# Reshaping a minibinder against endoribonuclease YbeY

The surface this binder covers on endoribonuclease YbeY, from Hippea, spans a set of beta strands and the helices and loops around them. It mixes aromatic and small hydrophobic side chains with acidic ones and exposed backbone. The binder is a 64-residue miniprotein.

Target sequence: MNLTVIVKKPKEFIDQTTIESFVEFLFKKSGENSEKELNIVLVDDDEITKLNEQFKNRKGPTNVLSFYGYDGDILGDIAISSDTIEREALEKKENAKEYLLFIIAHGFLHLVGYTHETMDKFDEMMKKQKELVDEFLKEGVVNG

Starting binder: VRRVRLANLSEEVLAVLRQYPSAVPEFLKIAVSRKSLEEGWSDDELIEYALGYVEHARRHAVGS

Folding the sequences together gives this model.
Amino acid sequence: MNLTVIVKKPKEFIDQTTIESFVEFLFKKSGENSEKELNIVLVDDDEITKLNEQFKNRKGPTNVLSFYGYDGDILGDIAISSDTIEREALEKKENAKEYLLFIIAHGFLHLVGYTHETMDKFDEMMKKQKELVDEFLKEGVVNG
Amino acid sequence: VRRVRLANLSEEVLAVLRQYPSAVPEFLKIAVSRKSLEEGWSDDELIEYALGYVEHARRHAVGS
């Protein structure tokens, strides 16, 4: 697997080994070539806000930005705000570790070609993300 | 999972990478190091690759 994970903004709920195991699971479930380069960077709100403005021309933070459509040996790049994940998980009353996996799945699905320009596609993508997280966590308990 | 090895990139290459925001330099270092270590690309090839990588990112970014 050609994965790089850089945690620039650590939080207690961020476990790099869990992220790596989940991404390996995502490659397996998608059938995507796991030798394609994938980079994930966990940053603070200030850094993601600069990226959001520079690359999306939007103000304020976001939970995830995905950079897709590179050549055949690069799957893409995913930038995630650890601060936004923590805040949204609290607001939604969700486990922050599981919510992080849900957001990683969102970024990964974009890199493999999922889109959400319509409500039907958005609902399908959200459902797929939840199924992937739920299956991963169930298999980790059984196999672990 | 393989730990990424970072190449000893020349100052000429590093100066180009520093023109971008913090998170983008991390992605650029990884991508450029791969070409340097695995394919033996020259500084000029690495710079051209880096500039194309960022230009592509500007056109192919998506949020939540």

All structures and binding outcomes here are computed from models, not measured. A script picks the changes, and each mutant is built on and compared with the best design so far, called the template. Changes always refer to the binder.

## H56F

For H56F, the prediction is worse binding. In the template, His56 on binder helix 3 hydrogen-bonds to the backbone of the target's Tyr68, Gly69 and Tyr70. Phenylalanine cannot make such bonds, which may be why the mutant has no reliably modelled position on the target.

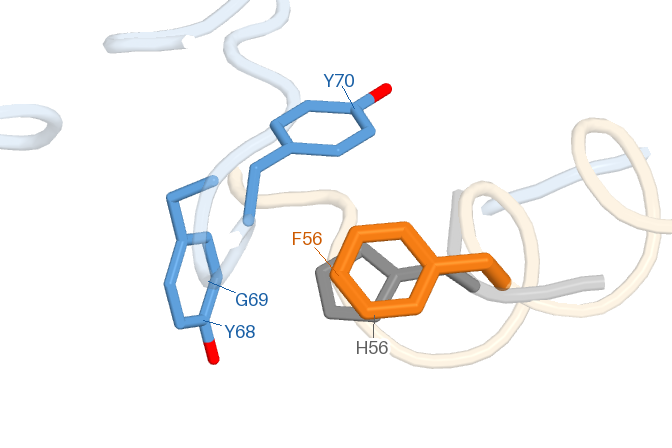
H56F beside target Tyr68, Gly69 and Tyr70, with the old side chain gray, the new one orange and target residues blue. These views use one predicted model apiece and draw its polar contacts as dashes; only those that persist from model to model count as bonds in the text.

## R34M

R34M brings a predicted loss in complex formation. Arg34, on binder helix 2, forms salt bridges with the target's Glu37 and Asp73. Methionine is uncharged, but the mutant's placement is too uncertain to show whether the missing charge is to blame.

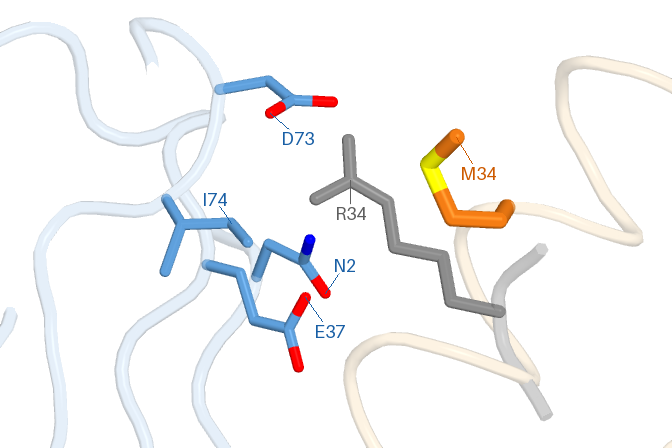
R34M laid onto the template's pose, near target Glu37, Asp73 and Ile74.

## Y53G+H60F+G63H

In the model, Y53G+H60F+G63H seems unfavorable to binding. The binder gives up Tyr53, which rests against target Tyr70 and hydrogen-bonds to Asp77, and alters two tail residues whose backbones bond to target Tyr68 and His110. No dependable complex emerges, and the three effects cannot be separated.

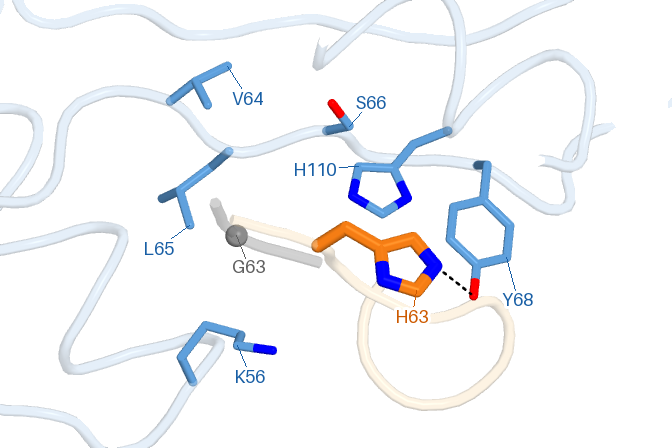
G63H with target Ser66, Tyr68 and His110.

## A31R

In the A31R mutant, predicted recognition of the target improves. Ala31 on helix 2 has no lasting contact, whereas arginine reaches the target's Ile74 and forms salt bridges with its Glu37 and Asp77. Matching this acidic patch plausibly helps in the present background. A31R enters the template.

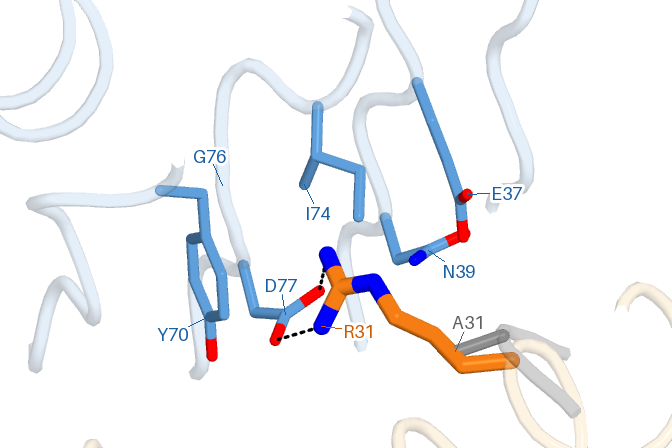
A31R with target Glu37, Ile74 and Asp77.

## A57I

Set against the template, A57I is predicted to bind worse. Both side chains sit against the target's Phe55 and Phe67, so the contacts do not explain the result. Isoleucine branches close to the backbone and may fit awkwardly in helix 3.

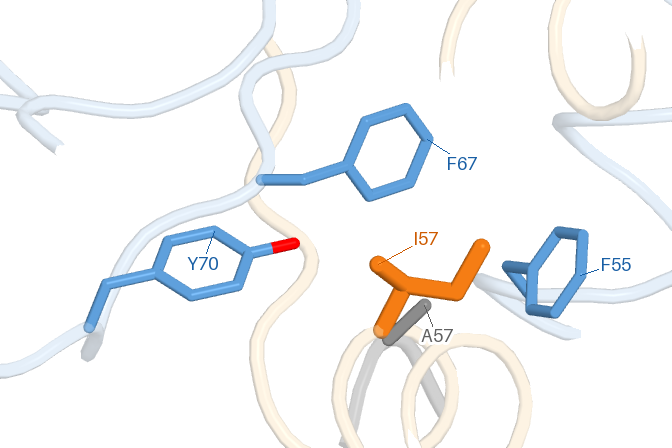
A57I with target Phe55, Phe67 and Tyr70.

## I30R

The computed call on I30R is worse binding. Ile30 on helix 2 lies across the target's strand residues Thr4, Ile6 and Asn39. Arginine loses Asn39, and other contacts slip, including binder Phe27 against target Phe67. In this template, the change appears to disturb the surrounding fit.

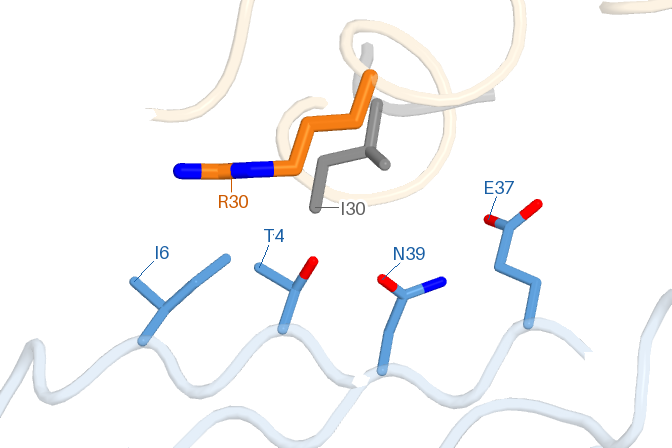
I30R with target Thr4, Ile6 and Asn39.

## A61T+V62T+S64I

The expected consequence of A61T+V62T+S64I is a loss of binding. In the binder's tail, Thr61 adds contact with target Phe55 and Leu65, while Thr62 keeps its backbone bond to Ser66 but no longer packs there. Ile64 trades hydrogen bonds with target Asn63 and His116 for packing against Asn63 and His106. The lost polar contacts may outweigh the additions, though no change is tested alone.

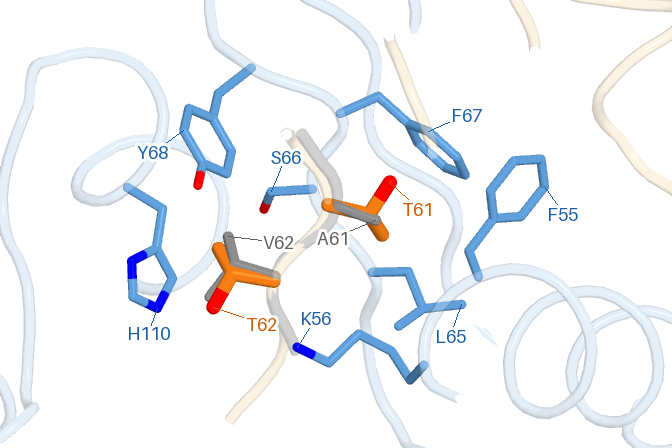
V62T and A61T with target Phe55, Leu65, Ser66 and Tyr68.

## H60R

Placed in the template, H60R appears unfavorable to modelled binding. This tail position keeps its backbone hydrogen bond and packing with target Tyr68 but loses touch with Gly69. A long, flexible arginine may suit that loop less well than a compact side chain.

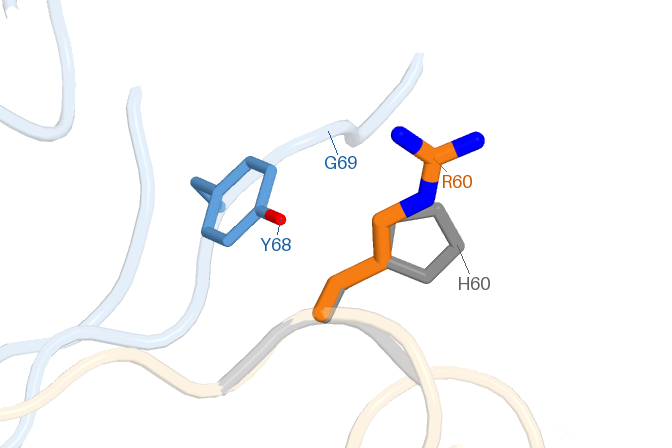
H60R with target Tyr68 and Gly69.

## R31A+V54I+A57Y

With R31A+V54I+A57Y, predicted recognition is poorer than in the template. The binder's Arg31 salt bridges disappear, and Ile54 only grazes target Phe55, where valine rested. Tyr57 keeps both target phenylalanines and adds a hydrogen bond to Asp77. Which change causes the decline is unresolved.

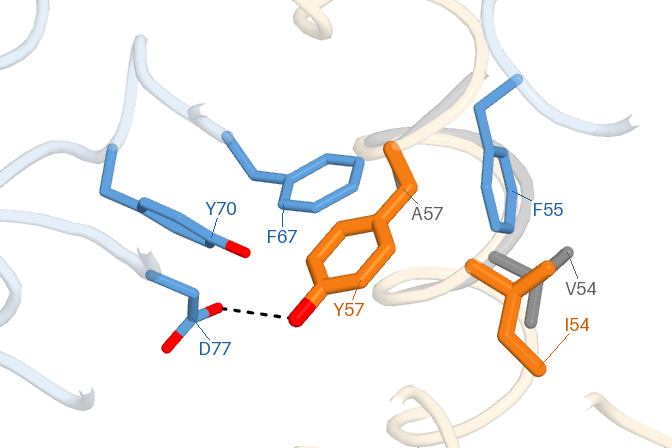
A57Y and V54I with target Phe55, Phe67 and Asp77.

## I30R+A57M+H60N

Compared with the template, I30R+A57M+H60N is predicted to bind better. Arg30 replaces isoleucine's packing with a hydrogen bond to target Thr4. Met57 lies against target Phe55 and Phe67, and Asn60 preserves the backbone bond to Tyr68. Elsewhere, binder Ala23 meets target Val41, and binder Glu26 gains a salt bridge with target Lys8.

Flexible methionine may adapt well to the aromatic pair, but the credit belongs to the group. All three changes are carried forward, even though I30R alone was a setback.

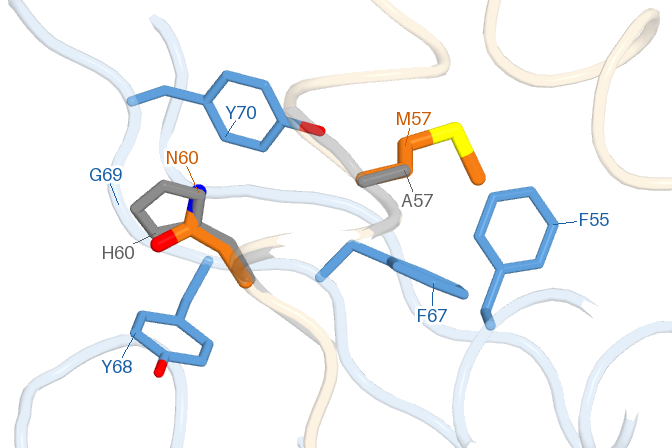
H60N and A57M with target Phe55, Phe67 and Tyr68.

## A23W

For A23W, the prediction is far worse binding. Ala23, early in helix 2, tucks against the target's Val41. Tryptophan probably needs more room than this spot offers, and the mutant cannot be placed on the target with confidence.

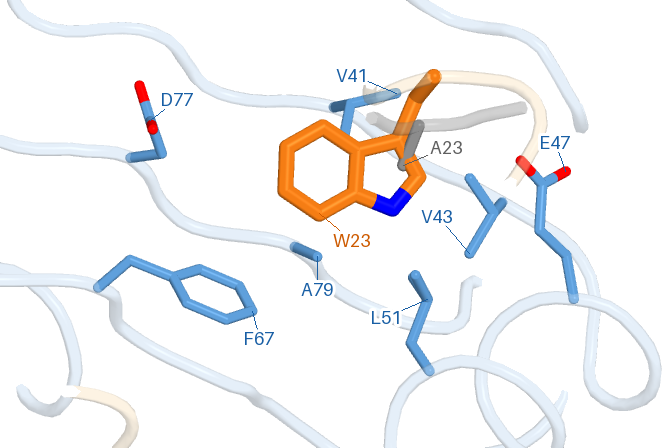
A23W with target Val41, Val43, Glu47 and Leu51.

## R34Q

R34Q makes essentially no difference to predicted complex formation. The binder's salt bridge with target Glu37 gives way to a glancing contact, so that bridge seems dispensable here. The earlier R34M result may reflect methionine's hydrophobicity or the different template. Arg34 stays.

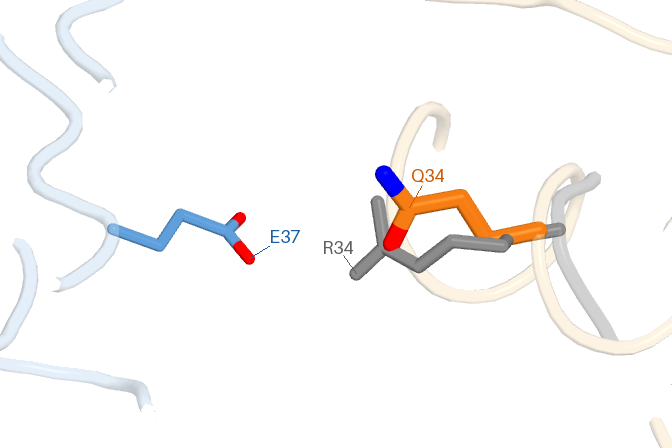
R34Q with target Glu37.

## R31A

R31A on its own seems favorable to modelled binding. Restoring alanine removes the salt bridges with target Glu37 and Asp77, while binder Val1 gains contact with target Glu20. These contacts do not readily explain the gain. Arg31 may have become less useful once its neighbor became arginine too. The template returns to Ala31.

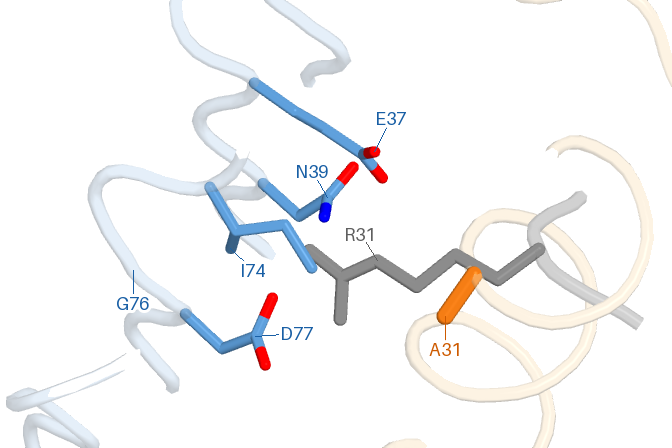
R31A with target Glu37, Ile74 and Asp77.

## P25Y

In the P25Y mutant, predicted recognition is greatly improved. Neither residue makes steady contact with the target, so the effect is probably indirect. Proline lacks a backbone NH and restricts local geometry, and replacing it may let helix 2 settle differently. Nearby, binder Ser22 gains a hydrogen bond to target Lys8 and loses one to Glu47, while binder Val4 picks up target Asn2 and Glu37. P25Y joins the template.

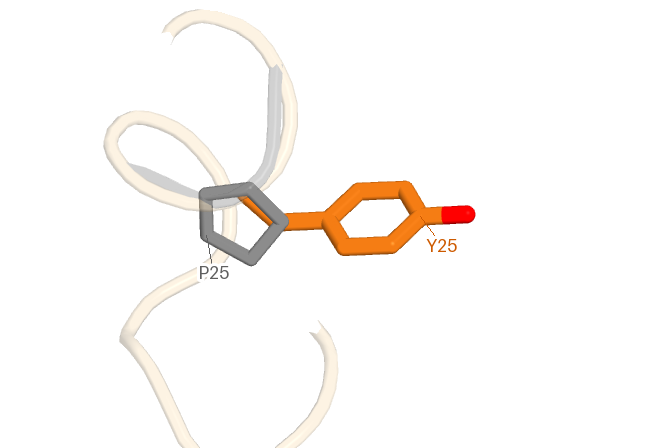
P25Y, with no target residue close enough to draw.

## V4H+F27R+R34Y

Judged against the template, V4H+F27R+R34Y has far worse computed binding. Phe27 on helix 2 nestles among the target's Asn39, Val41, Phe67, Asp77 and Ala79. Arg27 forms salt bridges with target Glu37 and Asp77 but abandons the hydrophobic partners. Tyr34 loses the arginine's salt bridges, and His4 shifts to target Thr4. The missing Phe27 ring is a plausible cause, though it is not isolated here.

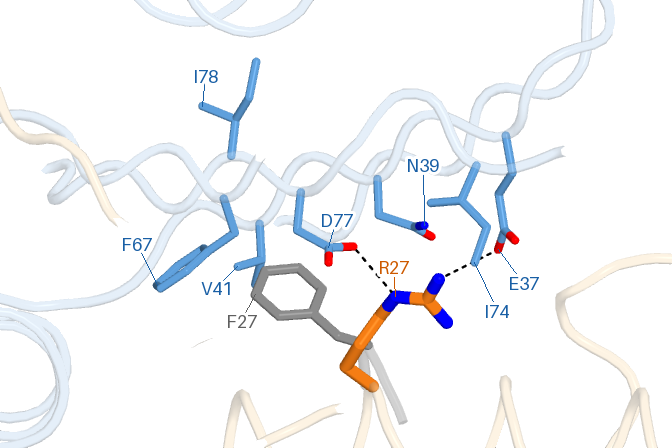
F27R with target Glu37, Val41, Phe67 and Asp77.

## E38K

The computed call on E38K is about equal binding. Glu38 on helix 2 sits near the target's Asp73, a like charge. Lysine removes that pairing but finds no steady partner, suggesting that any repulsion costs little. The template keeps Glu38.

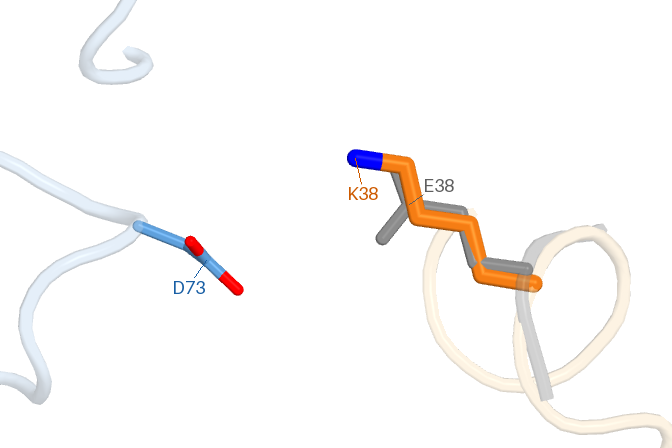
E38K with target Asp73.

## F27K

F27K brings a large predicted loss in complex formation. The binder loses the ring that meets target Val41, Phe67 and Ala79, and no convincing bound arrangement remains. Together with the mutant containing F27R, this suggests that positive charge cannot replace hydrophobic packing here, even with acidic residues close by.

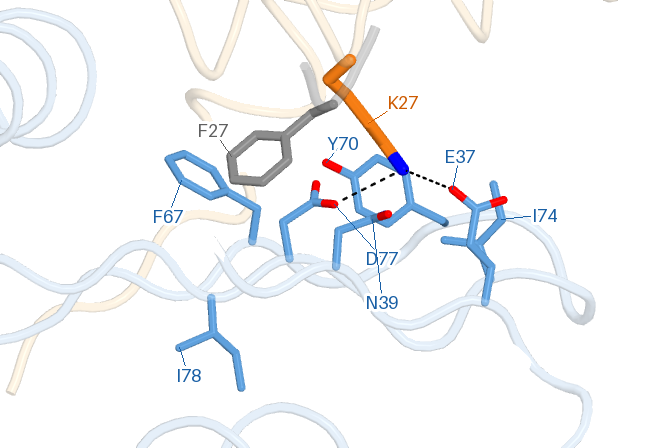
F27K with target Asn39, Phe67 and Asp77.

## The final design: P25Y+I30R+A57M+H60N

The best design is the template established by P25Y. It is predicted to bind far better than the start, and its interface is modelled with confidence.

Final binder: VRRVRLANLSEEVLAVLRQYPSAVYEFLKRAVSRKSLEEGWSDDELIEYALGYVEHMRRNAVGS

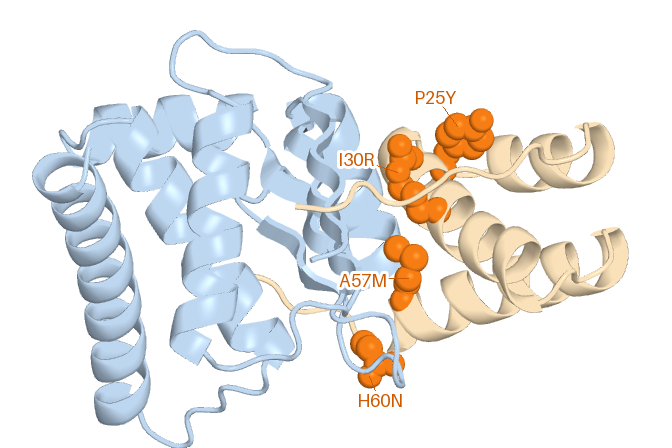
The final complex, with the target pale blue, the binder pale orange and side chains that differ from the start as orange spheres.

## What YbeY wants from a binder

The predictions favor a hydrophobic center on binder helix 2: aromatic Phe27 against target Val41, Phe67 and Ala79, with a small Ala23 alongside. They strongly prefer tyrosine to proline at position 25, despite its lack of steady target contact.

On helix 3 and the tail, they favor polar His56 for bonding to the backbone of the target's Tyr68 loop. Flexible, hydrophobic Met57 and compact, polar Asn60 are supported as a set with Arg30 on helix 2. Binder Tyr53 and the tail's hydrogen bonds also look worth keeping, though that evidence comes from combined changes.

The models argue against bulk at binder position 23, positive charge at 27, phenylalanine at 56, isoleucine at 57 and arginine at 60. Charge matching around the target's acidic patch is less dependable: Arg31 helps one template and hinders another, position 34 tolerates glutamine in one but not methionine in another, and reversing the charge at 38 does little. Such changes need to be checked again as their neighbors change.